Client: The target is ribosome maturation factor RimP from Actinomycetaceae.

Target sequence: MAHPARDARLEELLGPVVAREDLELDTVVRTRSGGTPLVRVTVDTPLVEGAGEQARVDSDTLAAVSRAVSAALDRADPIDGEYLLEVSTPGAERELTEPRHWKRQVGLPVRVKLRDGGHVSGRVRAADDVSATLETDGGTTTIEYANMKKARARVELGSKD

Starting minibinder: SSNELELISKYFKDGNGKDVFFHLEVPKKLFASGELPKKYEDIFIRIAMKHFGMTEEEAKKQLEENKKFYKKLQ

Structure prediction before any mutation:
Amino acid sequence: MAHPARDARLEELLGPVVAREDLELDTVVRTRSGGTPLVRVTVDTPLVEGAGEQARVDSDTLAAVSRAVSAALDRADPIDGEYLLEVSTPGAERELTEPRHWKRQVGLPVRVKLRDGGHVSGRVRAADDVSATLETDGGTTTIEYANMKKARARVELGSKD
Amino acid sequence: SSNELELISKYFKDGNGKDVFFHLEVPKKLFASGELPKKYEDIFIRIAMKHFGMTEEEAKKQLEENKKFYKKLQ
């Protein structure tokens, strides 16, 4: 409800296009910027479970997939008139809303707001389809995704430096 | 592409660490007269300044360069 609606039709159209470039489609959202239609396509490297830190999308690959996405939208012609197209990787502090986001975060820090009002910060030790296990200062805890109100990746102290 | 022209695109990294490739797409039929309507020039300028960090002078210069390129494609 608090998120812009994902466009399932465009995700079906663009999933294969992104996969052909050896990337994984995260989301497609239709929204607006300054009154102009905006299609926001988020892509990532394919999840490799058990590999620890996942590979990053380099700029040449991003350029190639954005041209492929642009061409696919042009052929399908789902948007009248002018529009903006954004093809991007996730941000360093992305919101974690699906198990695959959590699986990508294994070994990395997160902050979780619980539905009961508490907060938990820690490093993801493991994640499956229903829960994530965090290492915190108070020890290891397992939290079901259903009990989370909001979760966000965090940048390690000093890594920005 | 066959139906749309890319008026501007640019790669940048935003303040949240996202790598972004951003495009402004317009219908090719807008060039049927050989000139880009003023509305789309204004959109180009706004986008270049807002999302690409250009000054107005830089955006206008880039627009004229892009118009020369698209004119040769016709």

Consultant: Every structure here is computed, and every verdict on binding is a prediction from a modelled interface rather than a measurement.

Client: How does K18Q compare with the starting design?

Consultant: It is expected to hurt. Lys18, on the binder's second strand, forms a salt bridge with the target's Glu86 and rests against Gly91, although it also lies near the like charge of Arg40. With glutamine, the binder cannot be placed reliably. The salt bridge probably outweighs that repulsion, and lysine stays.

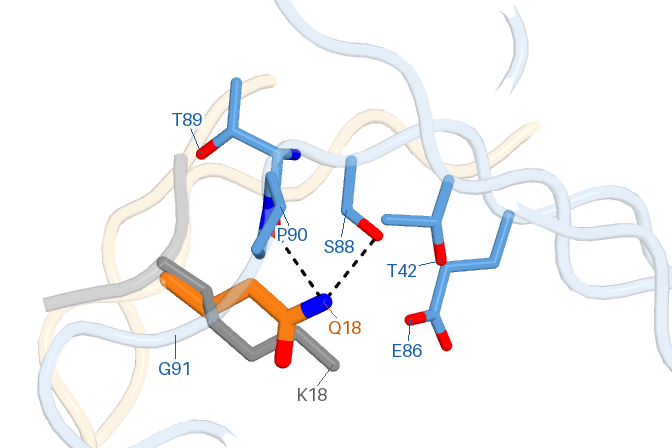
K18Q near the target's Glu86, Pro90 and Gly91, with the old side chain gray, the new one orange and target residues blue. In every panel, a dashed line is a polar contact in that particular model; the text goes by what most predictions agree on, which may be fewer bonds.

Client: What about H51Y, in the binder's first helix?

Consultant: That variant is less likely to bind, by the model. His51 hydrogen-bonds to the target's Ser33, and the longer tyrosine may be unable to reproduce that geometry. This is only an inference, because the variant has no dependable pose.

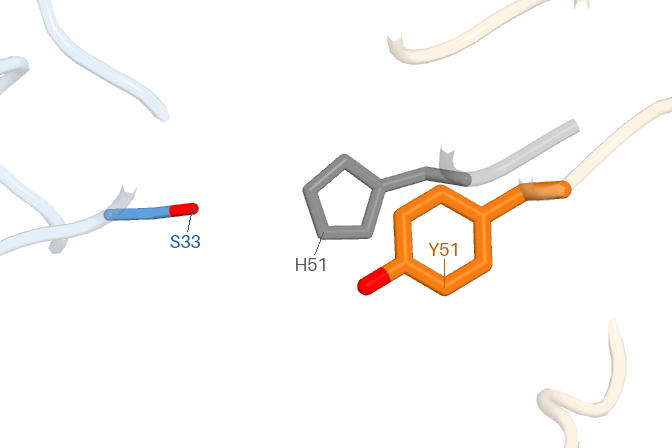
H51Y beside the target's Ser33, with the variant laid onto the earlier pose.

Client: And H23W, on the second strand?

Consultant: It is predicted to be deleterious. His23 pairs its backbone with the target's Leu85, lies against that residue and hydrogen-bonds to Ser66. The tryptophan variant's placement is uncertain, but its double ring may be too bulky for a site where the chains run so close together.

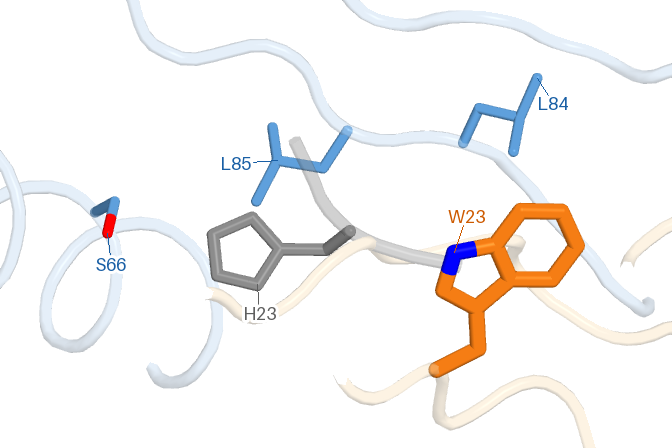
H23W overlaid on the earlier pose, with the target's Ser66, Leu84 and Leu85.

Client: What does Y40P do in the first helix?

Consultant: It is expected to give a weaker binder. Tyr40 leans on the target's Glu82 and hydrogen-bonds to it, whereas the variant has no trustworthy pose. Proline removes the aromatic ring and hydroxyl and also tends to disrupt helices, so either effect could be responsible. The starting design remains the current lead.

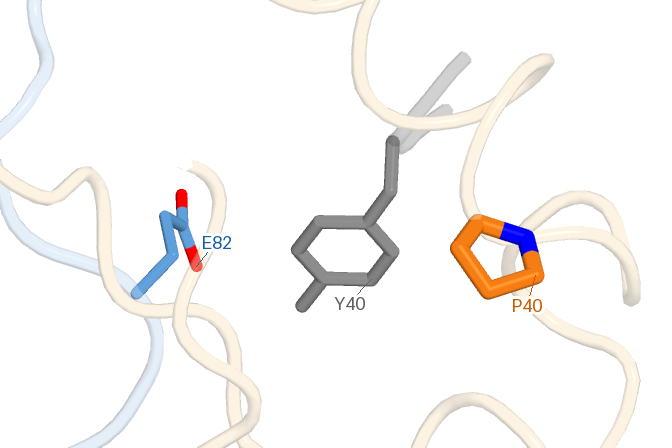
Y40P superimposed on the earlier pose, next to the target's Glu82.

Client: How does the charge reversal E25R fare?

Consultant: The modelled interface improves, and this becomes the current lead. On the second strand, Glu25 hydrogen-bonds to the target's Ser70 and both pairs with and touches Tyr83. Arg25 gives up the Ser70 bond but keeps the Tyr83 contacts, adding a hydrogen bond to Tyr83, contact with Leu85 and a salt bridge to Asp74. The binder's Glu6 takes over bonding to the target's Ser70, while its Ser1 leaves Asp74. Removing an acid near Asp74 and covering Leu85 may both contribute.

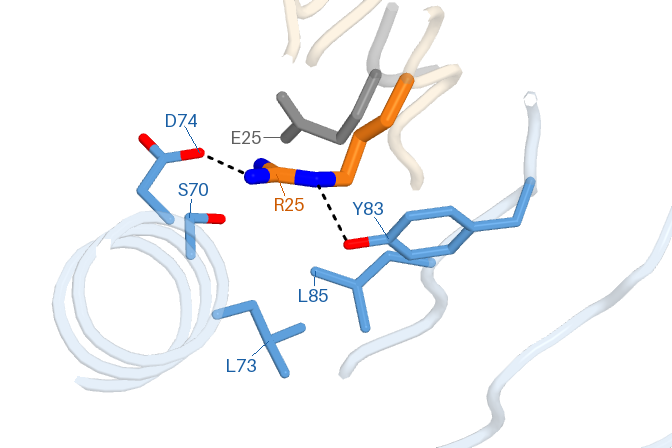
E25R among the target's Ser70, Asp74, Tyr83 and Leu85.

Client: What happens with V26F, one residue along?

Consultant: It is expected to help greatly, and it joins E25R in the current lead. Val26 only grazes the target's Glu82, while phenylalanine lies against it. The binder's helix adjusts too: Lys50 gains a hydrogen bond to the target's Gly34 backbone and His51 to Thr36, while the binder's Lys39 and Tyr40 lose polar links to Glu82. The ring may fill space that valine leaves open and seat the helix better.

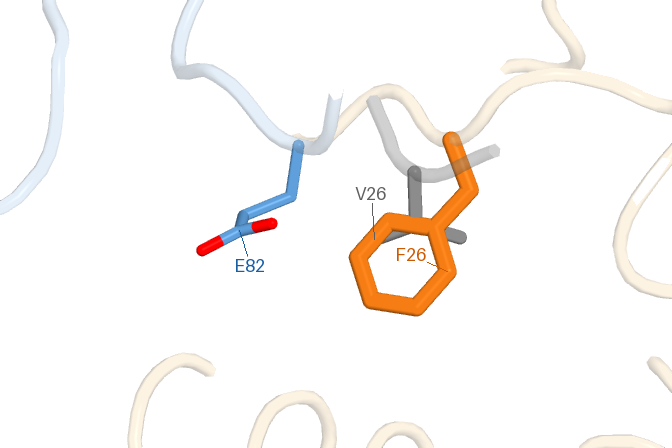
V26F alongside the target's Glu82.

Client: Back at position 23, what about H23M?

Consultant: It is predicted to be neutral. Methionine loses histidine's hydrogen bond to the target's Ser66 but preserves the backbone pairing and side-chain contact with Leu85. That suggests the Ser66 bond is dispensable if the replacement fits, as flexible methionine may do more easily than tryptophan. The current lead keeps His23.

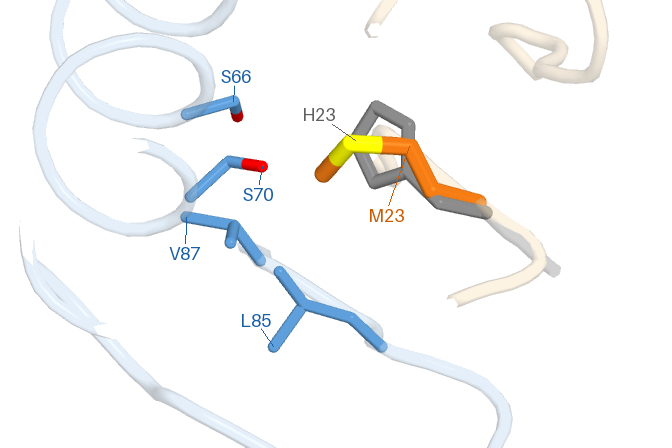
H23M with the target's Ser66, Ser70, Leu85 and Val87.

Client: What is the verdict on E6H, in the first strand?

Consultant: This variant is more likely to bind, by the model, so the change is carried forward. Glu6 and His6 both hydrogen-bond to the target's Ser70, but the histidine also nestles against it. The closer fit may help, as may shedding negative charge near the target helix that bears Asp74.

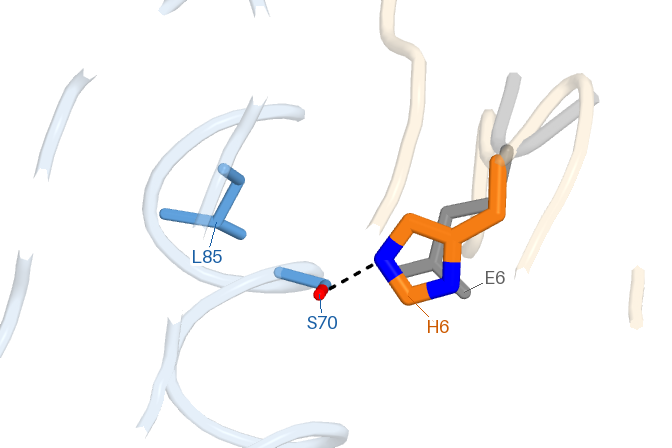
E6H near the target's Ser70 and Leu85.

Client: And E4Y, on the same strand?

Consultant: It is predicted to be beneficial and enters the current lead. Glu4 touches the target's Arg67 and uses its backbone to hydrogen-bond to Asp74. Tyr4 instead hydrogen-bonds to the target's backbone at Ile79 and Gly81 and settles against Gly81 and Tyr83. Nearby, the binder's Ser2 gains a bond to Asp74 as Leu5 loses its own, and His6 sits less closely on Ser70. Tyrosine seems suited to this target loop, offering a ring for packing and a hydroxyl for exposed backbone.

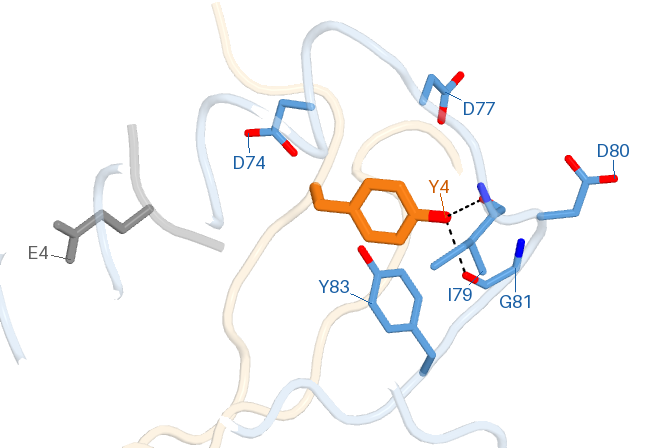
E4Y by the target's Asp74, Ile79, Gly81 and Tyr83, with the old binder laid onto the new pose.

Client: How does H23P compare?

Consultant: The modelled interface deteriorates sharply. His23 bonds backbone to backbone with the target's Leu85, and the proline variant has no reliable placement. Proline lacks the amide hydrogen used in strand pairing and fits poorly in a regular strand. Since methionine is tolerated, disturbed pairing is a likelier cause than losing the bond to the target's Ser66.

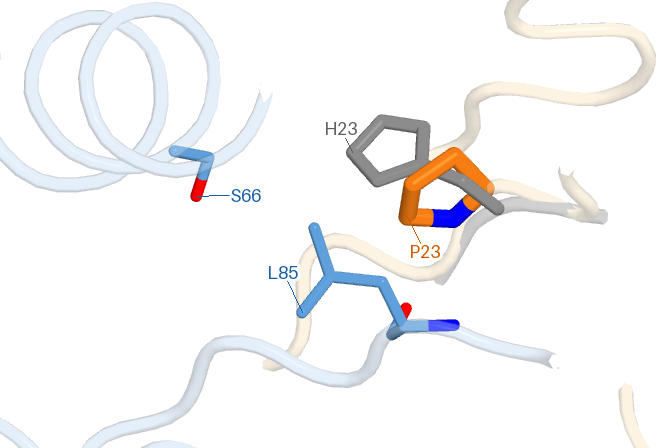
H23P beside the target's Ser66 and Leu85.

Client: What about a larger side chain next door, L24F?

Consultant: That is expected to hurt. Leu24 rests on the target's Leu84. Phenylalanine retains this contact and reaches Glu82 as well, but the binder's Ile43 loses touch with Glu82, and its Lys50 with the target's Gly34. The ring may be nudging the helix away, so leucine stays.

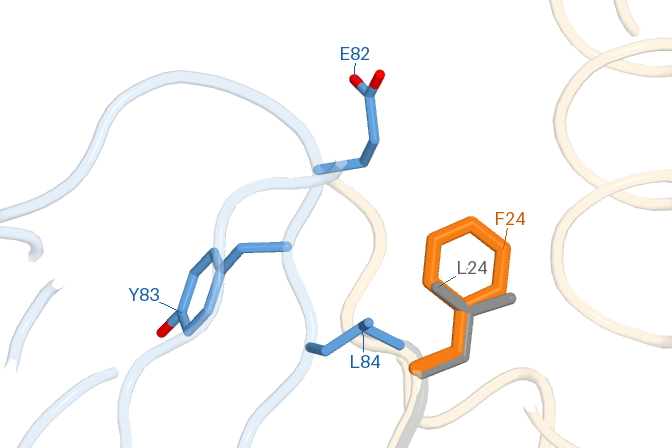
L24F with the target's Glu82, Tyr83 and Leu84.

Client: And I43F, in the helix itself?

Consultant: The variant is expected to be a weaker binder. Isoleucine and phenylalanine both contact the target's Glu82, so the extra bulk finds no new partner, and the binder's Lys50 again parts from the target's Gly34. Crowding is a plausible explanation.

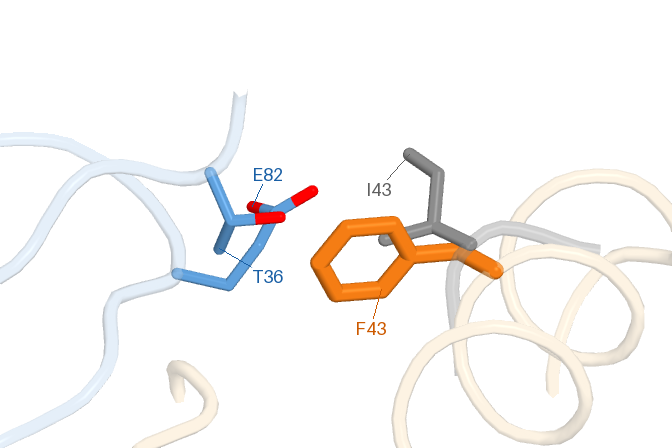
I43F near the target's Thr36 and Glu82.

Client: What does F21L do on the second strand?

Consultant: The modelled interface is about as good as before. Phe21 lies against Leu62, Ala63 and Ser66 on the target's helix and pairs its backbone with Val87. Leucine keeps all of this except the Ser66 contact, so a smaller hydrophobic residue appears sufficient. The current lead retains Phe21.

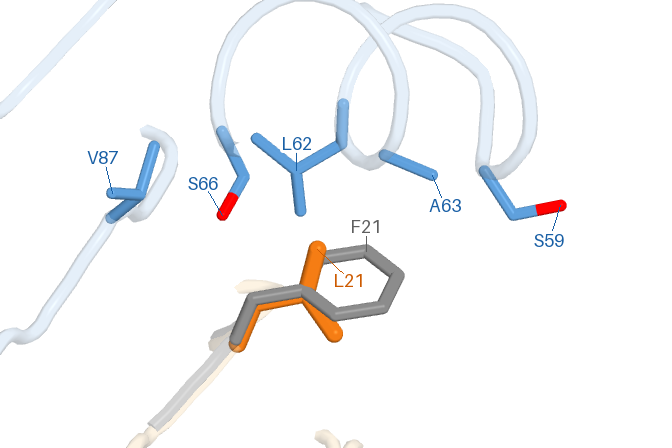
F21L among the target's Leu62, Ala63, Ser66 and Val87.

Client: And F21P at the same position?

Consultant: That variant is far less likely to bind, by the model, and its position on the target is unresolved. Proline probably disrupts the pairing with the target's Val87 and reaches Leu62 and Ala63 poorly, whereas phenylalanine and leucine provide both the pairing and the packing.

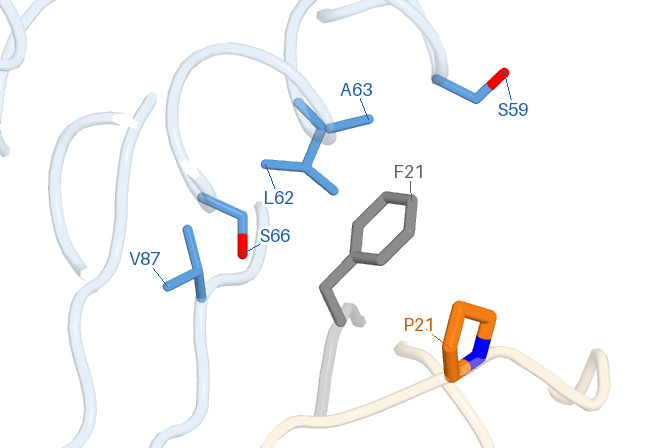
F21P laid onto the earlier pose, with the target's Leu62, Ala63, Ser66 and Val87.

Client: How does R25I turn out?

Consultant: It is predicted to be neutral, so Arg25 stays. Isoleucine loses the salt bridge to the target's Asp74 and the side-chain bond to Tyr83, but keeps the backbone pairing and the packing against Tyr83 and Leu85. The binder's Asn3 and Tyr4 gain backbone bonds to Asp74, which may compensate, though Tyr4 leaves the target's Gly81. Arginine's advantage over glutamate thus seems not to require a positive charge.

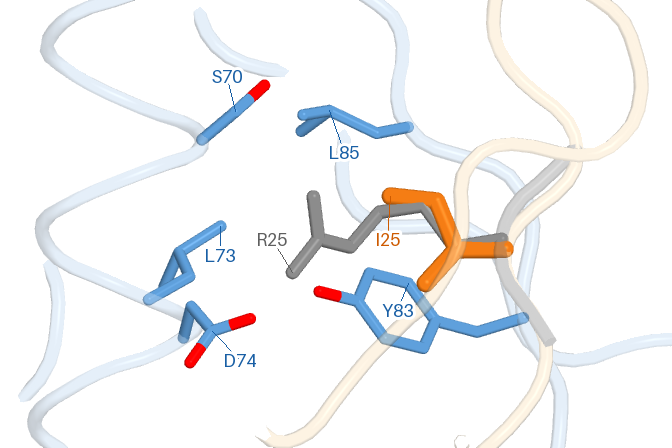
R25I with the target's Leu73, Asp74, Tyr83 and Leu85.

Client: What about S2H, in the binder's N-terminal loop?

Consultant: It is expected to make little difference. Ser2 hydrogen-bonds to the target's Asp74, while histidine merely brushes it. A bond so near the chain's end, where residues are often mobile, may be worth little. Serine is retained.

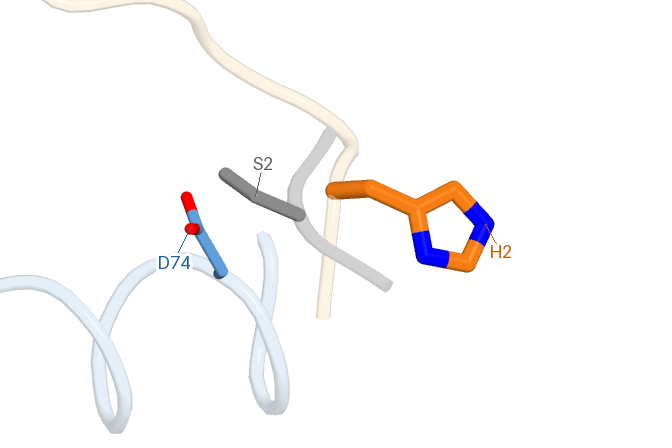
S2H next to the target's Asp74.

Client: What happens with F26K?

Consultant: It is predicted to be strongly deleterious. Phe26 lies against the target's Glu82, whereas lysine forms a salt bridge with Asp77, hydrogen-bonds to the Ile79 backbone and touches Gly81. Meanwhile, the binder's Tyr4 loses its bonds to the target's Ile79 and Gly81. Lysine appears to sacrifice the ring's packing while competing with Tyr4 for the same loop, and even a restored salt bridge from the binder's Lys39 to Glu82 does not make up the difference.

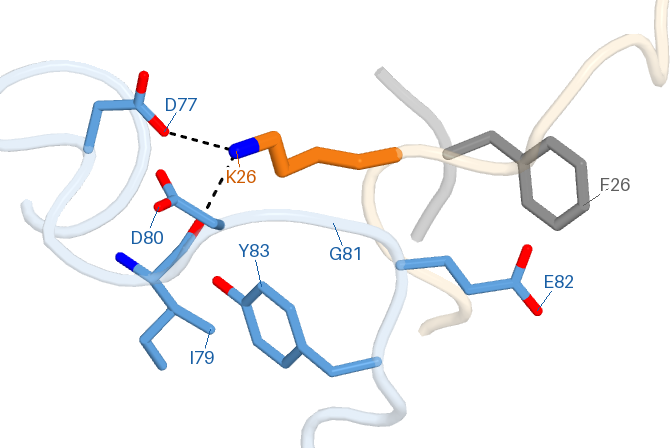
F26K among the target's Asp77, Ile79, Gly81 and Glu82.

Client: How does H6Y fare?

Consultant: The modelled interface deteriorates, and His6 stays. Tyrosine keeps histidine's hydrogen bond to the target's Ser70 and adds close contact with it, while the binder's Ser2 gains contact with the target's Asp74. These contacts do not explain the decline.

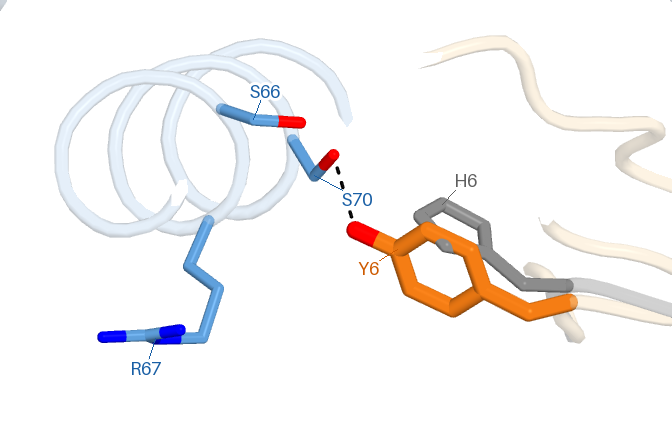
H6Y beside the target's Ser66, Arg67 and Ser70.

Client: And F26W?

Consultant: It is expected to give a weaker binder than the current lead. Tryptophan rests against the target's Glu82 as phenylalanine does, and the binder's Ser2 gains contact with the target's Asp74, so the contacts show no clear cause. The larger ring may simply fit less well.

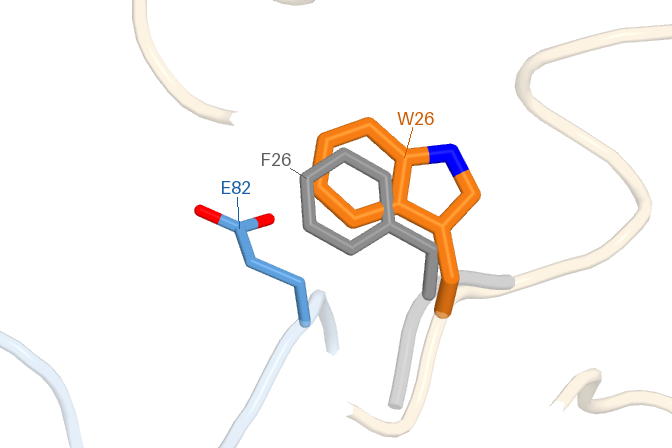
F26W alongside the target's Glu82.

Client: Which design comes out best overall?

Consultant: The one carrying E4Y+E6H+E25R+V26F. By the model, it is far more likely to bind than the starting design, and its interface is predicted with confidence.

Its sequence: SSNYLHLISKYFKDGNGKDVFFHLRFPKKLFASGELPKKYEDIFIRIAMKHFGMTEEEAKKQLEENKKFYKKLQ

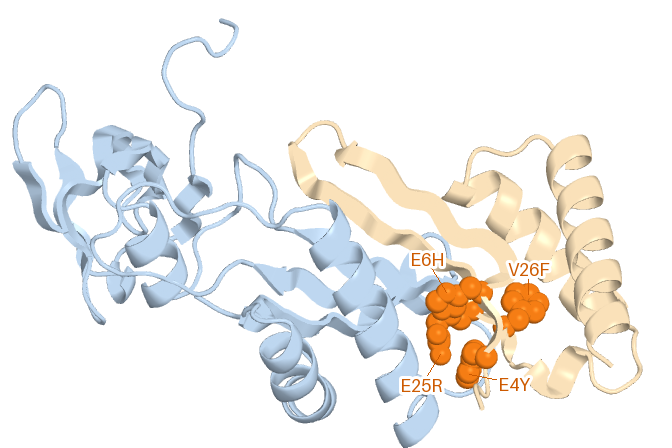
The whole final complex, with the target pale blue, the binder pale orange and side chains that differ from the start as orange spheres.

Client: So what does this target want from a binder?

Consultant: The predictions favor a binder strand that pairs with the target's strand, with binder positions 19, 21, 23 and 25 bonding to the backbones of Thr89, Val87, Leu85 and Tyr83, respectively. Along that binder strand, they favor lysine at 18 for the target's Glu86, phenylalanine or leucine at 21, histidine or methionine at 23, and leucine at 24. At 25, arginine or isoleucine is preferred to glutamate. Phenylalanine at 26, against the target's Glu82, gives the largest predicted gain.

Around that core, they favor tyrosine at 4 for the target's Ile79 to Gly81 loop, histidine at 6 for Ser70, isoleucine at 43 for Glu82 and histidine at 51 for Ser33. They disfavor proline at 21, 23 and 40, glutamate at 4, 6 and 25 near the target's acidic patch, and lysine at 26. Larger aromatic replacements at 6, 23, 24, 26, 43 and 51 are also predicted to hurt, so a side chain that fits its site appears to matter more than one that adds bulk or contacts.